# Mutating a minibinder against a YwpF-like protein

The target was a YwpF-like protein from Bacillus oleivorans, or possibly one domain of it. Its site comprised a helical surface, largely hydrophobic with charged edges, and neighbouring strands and loops.

Target sequence: MMKTFKLISFQIIDGETVHDIPLKDGLIINREDVEKRWLIETFIAQEYVGVFEDAFKNGNELFIQVVITRPENDPAPFRATVVKLKKINESYSVLLEGYINKSRNDYAELLLTHLLDKGITGDQLLEAFKTNMVTKPKLPAANKE

Starting minibinder, 74 residues: QLGVSLKKFIKVVDDYIEMVKKKGYEFGDEIYKEYYGGKEYSEDFKKSVYRFLLKVYKKENDKENAEELEKLLN

This is the structural model for those sequences.
Amino acid sequence: MMKTFKLISFQIIDGETVHDIPLKDGLIINREDVEKRWLIETFIAQEYVGVFEDAFKNGNELFIQVVITRPENDPAPFRATVVKLKKINESYSVLLEGYINKSRNDYAELLLTHLLDKGITGDQLLEAFKTNMVTKPKLPAANKE
Amino acid sequence: QLGVSLKKFIKVVDDYIEMVKKKGYEFGDEIYKEYYGGKEYSEDFKKSVYRFLLKVYKKENDKENAEELEKLLN
């Protein structure tokens, strides 16, 4: 049994850079299979198709985030590959197959590393971990060059 | 060096998972149900934190807590 959701927004993540892909229309489908695959169908203007054509030709995985159902929902991260491209008049239908990006759990490890590096231990560590896992502040050391 | 018992840390992890499950169910948000309330997410989150703690205890030569975590990860 598959669940279909309205795709509200679609963004490609390239490191810390976010590239918004304006949608004319879109659907995301949870296949509810044992492989936990999702299908993402986008309808986009021709000027945005290049990144998808390149990923398709090279077999490259795209890191994306999408908002589904309602615009105020939290973005959900995916890793996806382009399965099909189809030109429809002046636009393209792009079909992707993807999975929820599990690397999102890395925040807990980064947070704990950050807190320990600041010398926060004991009950203070537990309280800071509890609070910051909810608020998810930006961690400063990750962006230094 | 954590300065806190493993049992307390496990409780904090479990409480966070319960909060995420409750948020996903109570708000009816499809994304929270599929992303945060699913068994796979909770297992992945637990294992991520437990692997981090295992590294810390091994670095500190705390064999008792390291063995406890290895059991939990298997």
């Amino acid at each position: 049994m598959m669940k279909t959701f309205k795709l509200i927004s679609f963004q490609i993540i390239d490191g810390e850079t976010v590239h918004d892909i304006p949608l004319k229309d879109g659907l995301i489908i949870n296949r509810e299979d044992v492989e936990k695959r999702w299908l993402i169908e986008t309808f986009i203007a021709q000027e945005y198709v290049g990144v998808f054509e390149d990923a398709f030709k090279n077999g490259n995985e795209l890191f994306i985030q999408v908002v589904i159902t309602r615009p105020e929902n939290d973005p959900a991260p995916f890793r996806a590959t382009v399965v099909k491209l189809k030109k429809i008049n002046e636009s393209y239908s792009v079909l992707l197959e993807g999975y929820i990006n599990k690397s999102r759990n890395d925040y807990a490890e980064l947070l704990l590393t950050h807190l320990l590096d600041k010398g926060i231990t004991g009950d203070q560590l537990l309280e800071a971990f509890k609070t910051n896992m909810v608020t998810k502040p930006k961690l400063p050391a990750a962006n230094k060059e | 060096q954590l300065g806190v018992s493993l049992k307390k840390f496990i409780k904090v992890v479990d409480d966070y998972i319960e909060m995420v499950k409750k948020k996903g169910y109570e708000f009816g948000d499809e994304i929270y149900k599929e992303y945060y309330g699913g068994k796979e997410y909770s297992e992945d989150f637990k294992k991520s934190v437990y692997r981090f703690l295992l590294k810390v205890y091994k670095k500190e030569n705390d064999k008792e807590n390291a063995e406890e975590l290895e059991k939990l990860l298997n």

All structures and effects on binding described here were computed, not measured in a laboratory. Each variant was built from, and compared with, the best design so far, called the working design.

## Variant 1: Y16I

Binder Y16, in helix 1, lay against target M133 and hydrogen-bonded to target K136. The prediction was that Y16I, if tested, should come out about level with the working design. Isoleucine lost the hydrogen bond but touched target F129, K130 and M133, so added packing may have offset the loss. Tyrosine was retained.

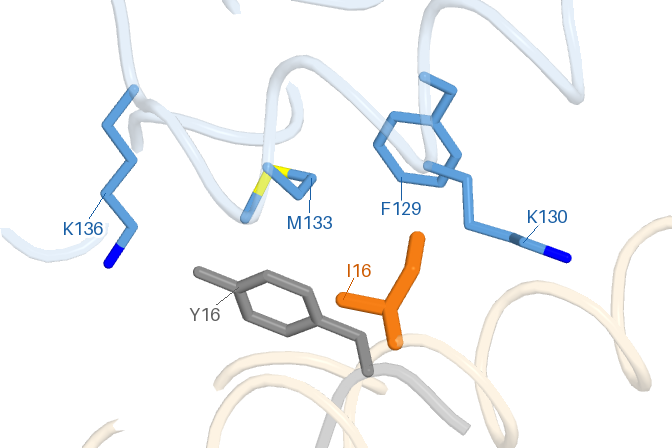
Y16I with target F129, K130, M133 and K136, showing the old side chain in gray, the new in orange and target residues in blue. Dashes in these pictures mark polar contacts in a single prediction; the description keeps to bonds found in a majority of the models.

## Variant 2: L2S and D29L

In the binder's loops, L2 touched target L116 and shared a backbone hydrogen bond with target G122, while D29 grazed target R70 and N73. The binder bearing L2S and D29L was predicted to stick far worse than the working design. It could not be placed reliably on the target, so its contacts offered no explanation.

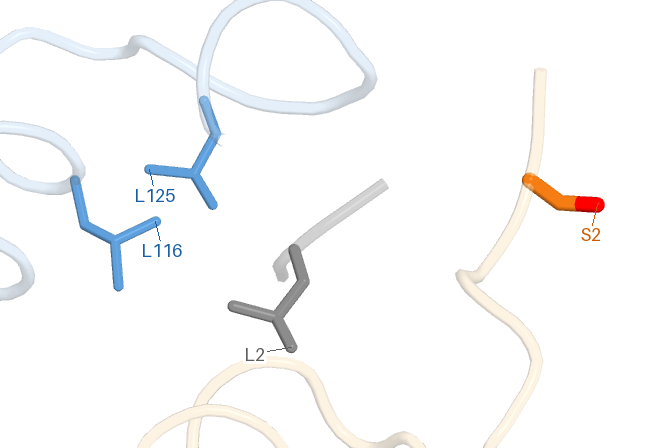
L2S, overlaid on the earlier pose, with target L116 and L125.

## Variant 3: D44E

Binder D44, in helix 3, formed a salt bridge with target K102. The binder with D44E was predicted to outbind the working design, and replaced it. Glutamate made no lasting target contact, but binder F45 now reached target F129, and binder S48 met target D106. Glutamate suits helices better than aspartate does, which may have helped seat helix 3.

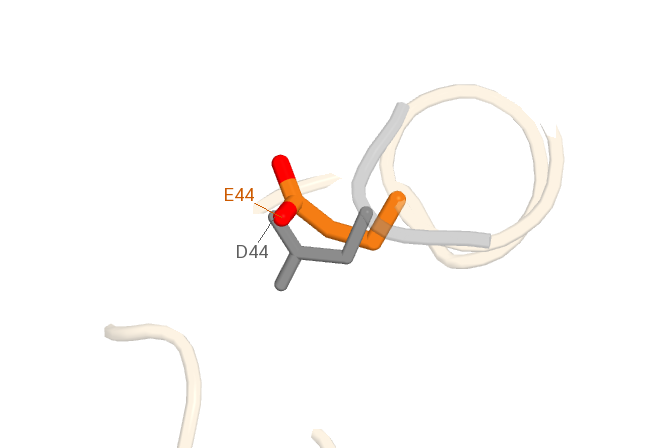
D44E, with the old binder overlaid on the new pose and no target residue close enough to draw.

## Variant 4: I31E and Y32L

In helix 2, binder I31 rested against target W38, I68, A76 and F78, whereas binder Y32 had no consistent partner. Predicted affinity for the I31E and Y32L variant went up, and it became the working design.

The binder shifted on the target. Its E31 hydrogen-bonded to target N30 and W38, and its L32 settled against target F5, W38 and I68. Binder F27 joined that hydrophobic patch, and binder Y16 gained a hydrogen bond to target D74. The pair probably matched polar and nonpolar partners better, though neither mutation could be credited alone.

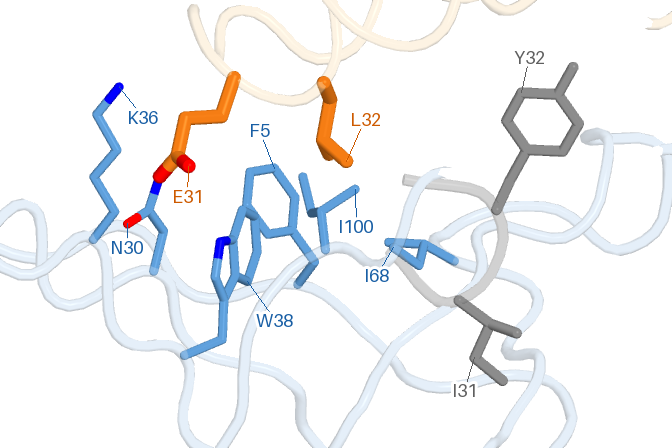
I31E and Y32L, with the old binder overlaid on the new pose, near target F5, N30, W38 and I68.

## Variant 5: G24A

Binder G24, in helix 1, made no persistent target contact. If tested, G24A was expected to come out behind the working design. Alanine found no partner either, while binder F27 lost target F5 and binder E31 lost its hydrogen bond to target N30. The added methyl group may have altered the local backbone.

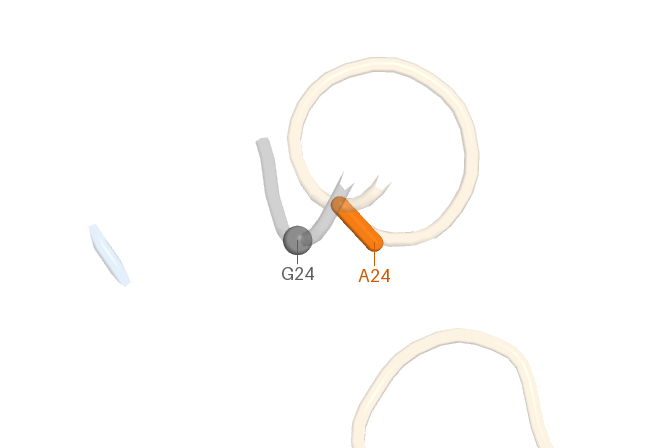
G24A, with no target residue close enough to draw.

## Variant 6: F27T

Binder F27, at the end of helix 1, lay against target F5 and I68. As modelled, the binder bearing F27T stuck worse than the working design. Threonine only brushed target F5, T69 and N73, and binder L32 also lost target F5. A small polar side chain apparently could not cover this hydrophobic patch.

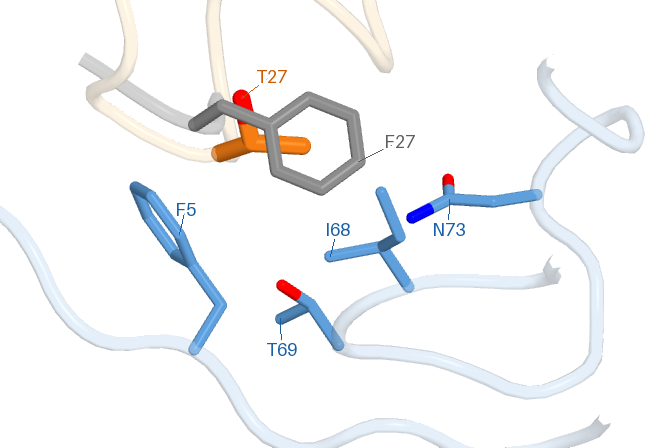
F27T with target F5, I68, T69 and N73.

## Variant 7: Y35D and S48I

Binder Y35, in helix 2, touched target A76, P77 and I100. Binder S48, in helix 3, hydrogen-bonded to the target backbone at N105, A108 and E109. The binder with Y35D and S48I was predicted to underperform the working design by a wide margin. Aspartate retained only target I100, and isoleucine merely touched target N105. Losing either the aromatic ring or the serine hydroxyl could have been responsible.

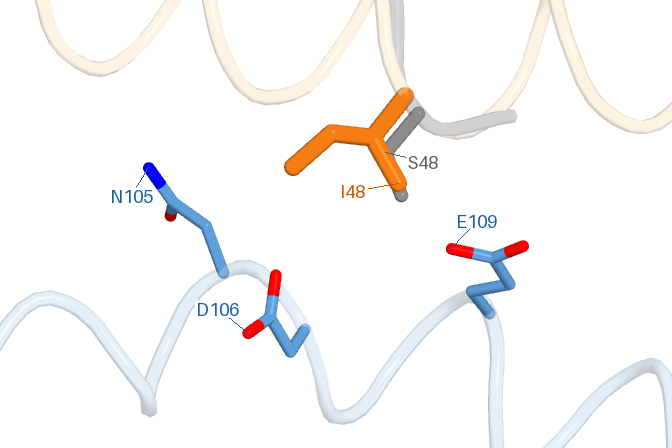
S48I, with the old binder overlaid on the new pose, near target N105, D106 and E109.

## Variant 8: V20I and K59Q

Binder V20, in helix 1, grazed target D74, and binder K59, in helix 3, had no regular partner. Predicted affinity for the V20I and K59Q variant fell sharply. Contacts at both positions were unchanged, although binder Y16 and E31 lost some hydrogen bonding. The size of the fall remained unexplained.

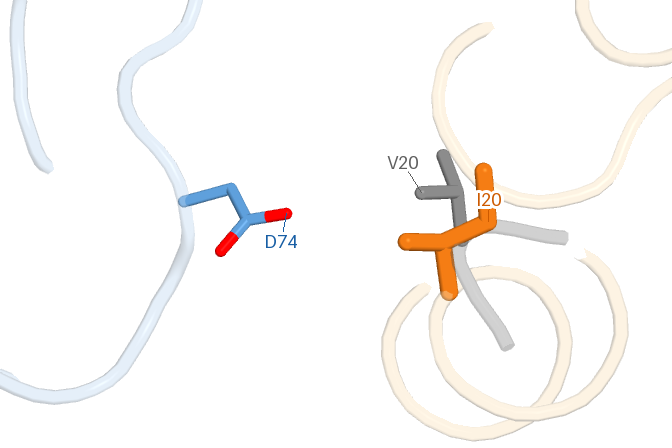
V20I with target D74.

## Variant 9: L2A and R51E

Binder L2 hydrogen-bonded through its backbone to target G122. Binder R51, in helix 3, formed salt bridges with target D106 and E109, despite lying near target R104. If tested, L2A with R51E was expected to trail the working design. Alanine preserved the backbone bond, but glutamate held no target contact. Reversing the charge beside acidic residues was the likelier cause, though it was not tried alone.

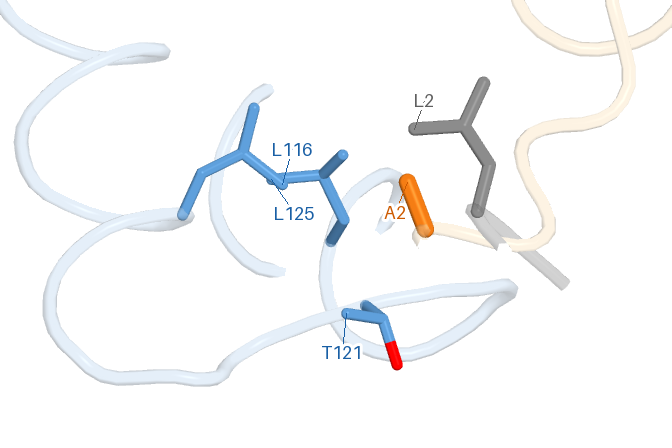
L2A with target L116, T121 and L125.

## Variant 10: Y36L and F45W

Binder Y36, in helix 2, hydrogen-bonded to the backbone of target D74. Binder F45, in helix 3, nestled among target A108, F129 and M133. The binder bearing Y36L and F45W was predicted to stick far worse than the working design. Leucine touched target A76 instead, while tryptophan kept target A108 and bonded to D106 but left F129 and M133. The lost hydroxyl, an oversized ring or both may have mattered.

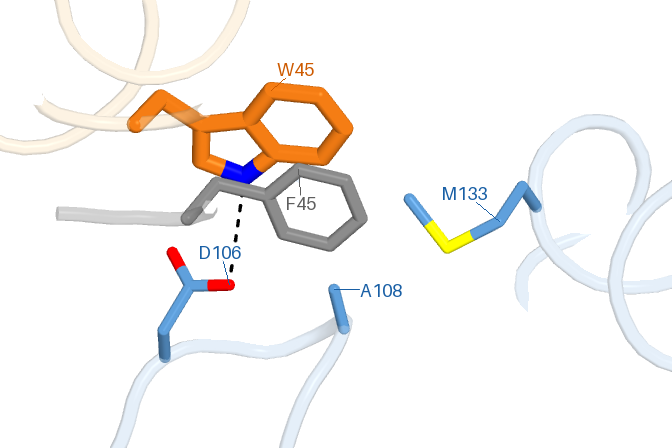
F45W, with the old binder overlaid on the new pose, near target D106, A108 and M133.

## Variant 11: E70L

Binder E70, in helix 4, had no stable contact with the target. In the prediction, the binder with E70L greatly underperformed the working design. Leucine made no such contact either, yet binder E31, L32 and F45 each lost interactions. The contacts did not reveal why; an effect on the binder's fold was one possibility.

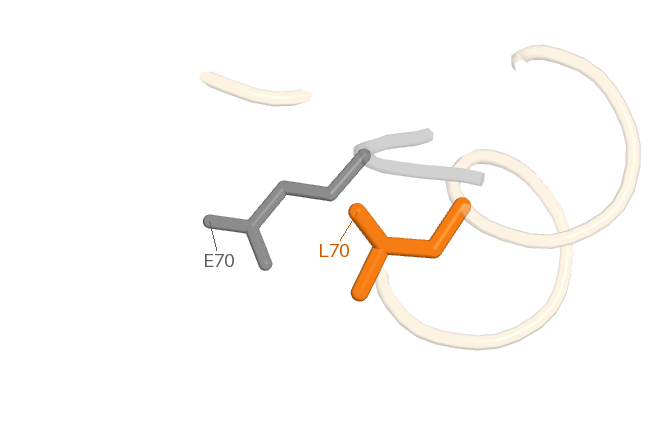
E70L, with no target residue close enough to draw.

## Variant 12: V4L and L32N

Binder V4, in the opening loop, touched target G122 and L126, and binder L32 covered target F5, W38 and I68. Predicted affinity for the V4L and L32N variant dropped steeply. Binder L4 kept the same partners, but the pose shifted and asparagine turned to target T69 and N73. This suggested that the patch needed a nonpolar partner, although V4L could have contributed.

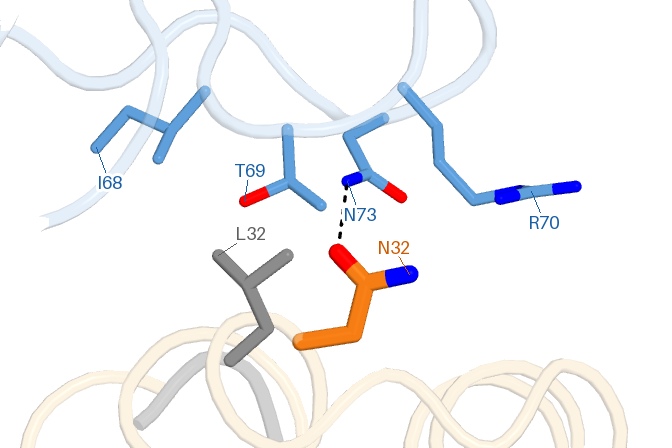
L32N, with the old binder overlaid on the new pose, near target I68, T69, R70 and N73.

## Variant 13: Q1D and E44D

The binder's terminal Q1 skimmed target T121, and its E44 by now rested against target R104. If tested, Q1D with E44D was expected to finish far behind the working design. Both positions kept their partners, but binder F27 and L32 lost hydrophobic contacts. The result agreed with the earlier preference for glutamate at position 44, without excluding a cost from Q1D.

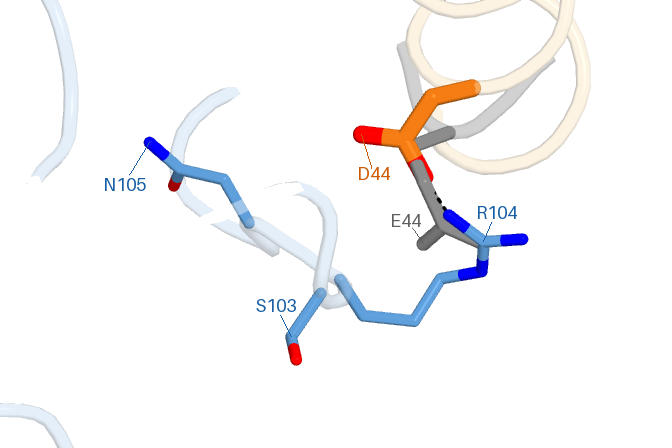
E44D with target S103, R104 and N105.

## Variant 14: Y16Q

Binder Y16 now hydrogen-bonded to target D74, K136 and the backbone of M133, and also lay against D74 and M133. As modelled, the binder bearing Y16Q stuck far worse than the working design. Glutamine scarcely reached target M133. Unlike isoleucine in the earlier pose, it apparently supplied no packing to offset the lost bonding.

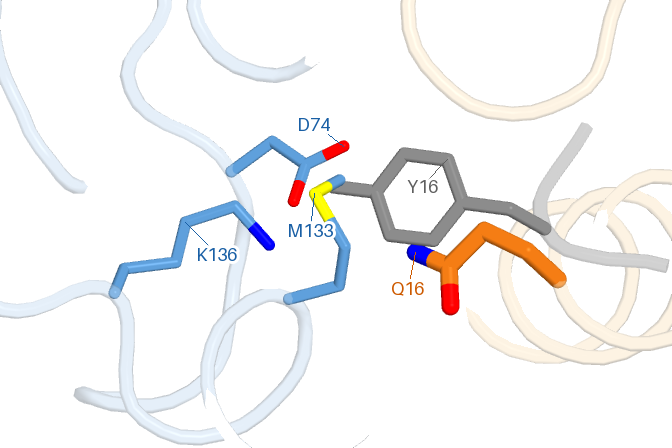
Y16Q with target D74, M133 and K136.

## Variant 15: K8P and Y16F

In helix 1, binder K8 formed a salt bridge with target D123 and touched L126, while binder Y16 linked target D74, M133 and K136. The binder with K8P and Y16F was predicted to underperform the working design severely. The salt bridge vanished, and phenylalanine kept only the packing against target M133. Proline may also have distorted the helix, so the hydroxyl's contribution remained uncertain.

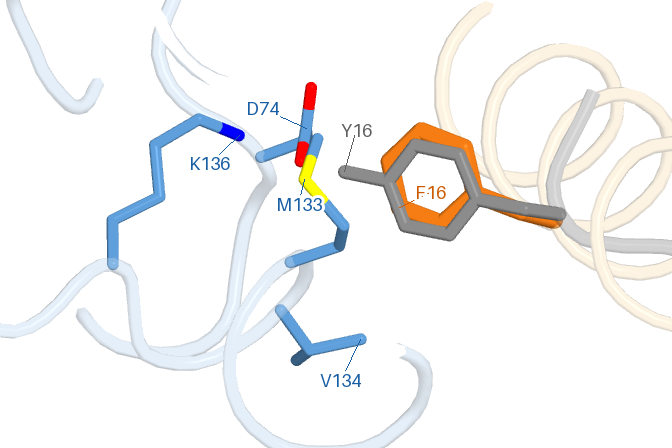
Y16F with target D74, M133, V134 and K136.

## Variant 16: K23R and G24A

In helix 1, binder K23 lightly touched target E72 and N73, and binder G24 had no lasting partner. Predicted affinity for the K23R and G24A variant went up, and both mutations were kept. Arginine lay along target E72 and hydrogen-bonded to its backbone, while alanine still lacked a partner. Because G24A alone had been unfavorable, the gain probably came from arginine, by itself or in cooperation with alanine.

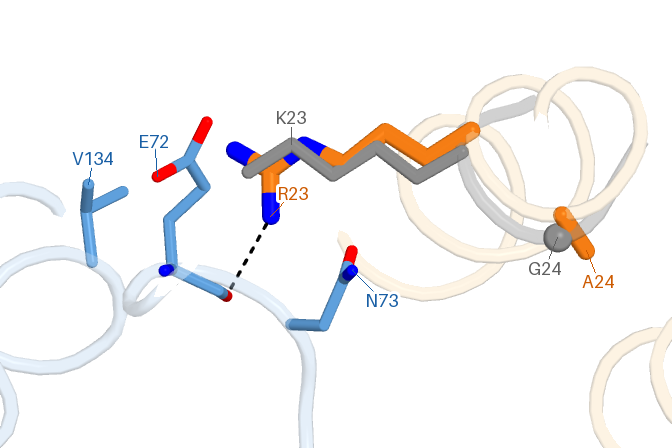
K23R and G24A with target E72, N73 and V134.

## The design with K23R, G24A, I31E, Y32L and D44E

Variant 16 was the best overall. Its interface was modelled with confidence, and it was predicted to bind far better than the starting design.

Final sequence: QLGVSLKKFIKVVDDYIEMVKKRAYEFGDEELKEYYGGKEYSEEFKKSVYRFLLKVYKKENDKENAEELEKLLN

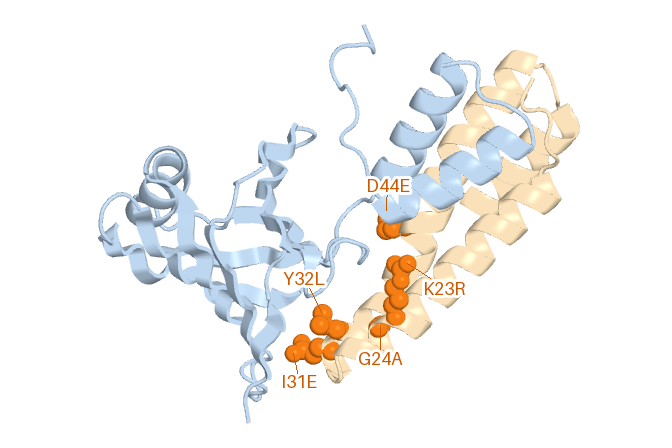
The final complex, with the target pale blue, the binder pale orange and side chains that differ from the start as orange spheres.

## What the target wanted from a binder

The predictions favored covering two hydrophobic regions. Binder F9, V12, F45, V49 and F52 lay on the target's helices, although only F45 was varied. Binder F27 and L32 covered the patch formed by target F5, W38 and I68, with binder Y35 nearby on target P77 and I100.

Around these regions, the favored binder carried hydrogen-bonding side chains: tyrosine at 16 and 36, arginine at 23, glutamate at 31 and a small serine at 48. Its positive K8, R51 and K55 faced acidic target residues, and glutamate was preferred to aspartate at binder position 44.

The predictions argued against threonine at binder position 27, glutamine at 16, leucine at 70 and G24A on its own. Less certainly, because the mutations came in pairs, they discouraged asparagine at 32, aspartate at 35, extra bulk at 45 or 48, negative charge at 51 and proline in helix 1.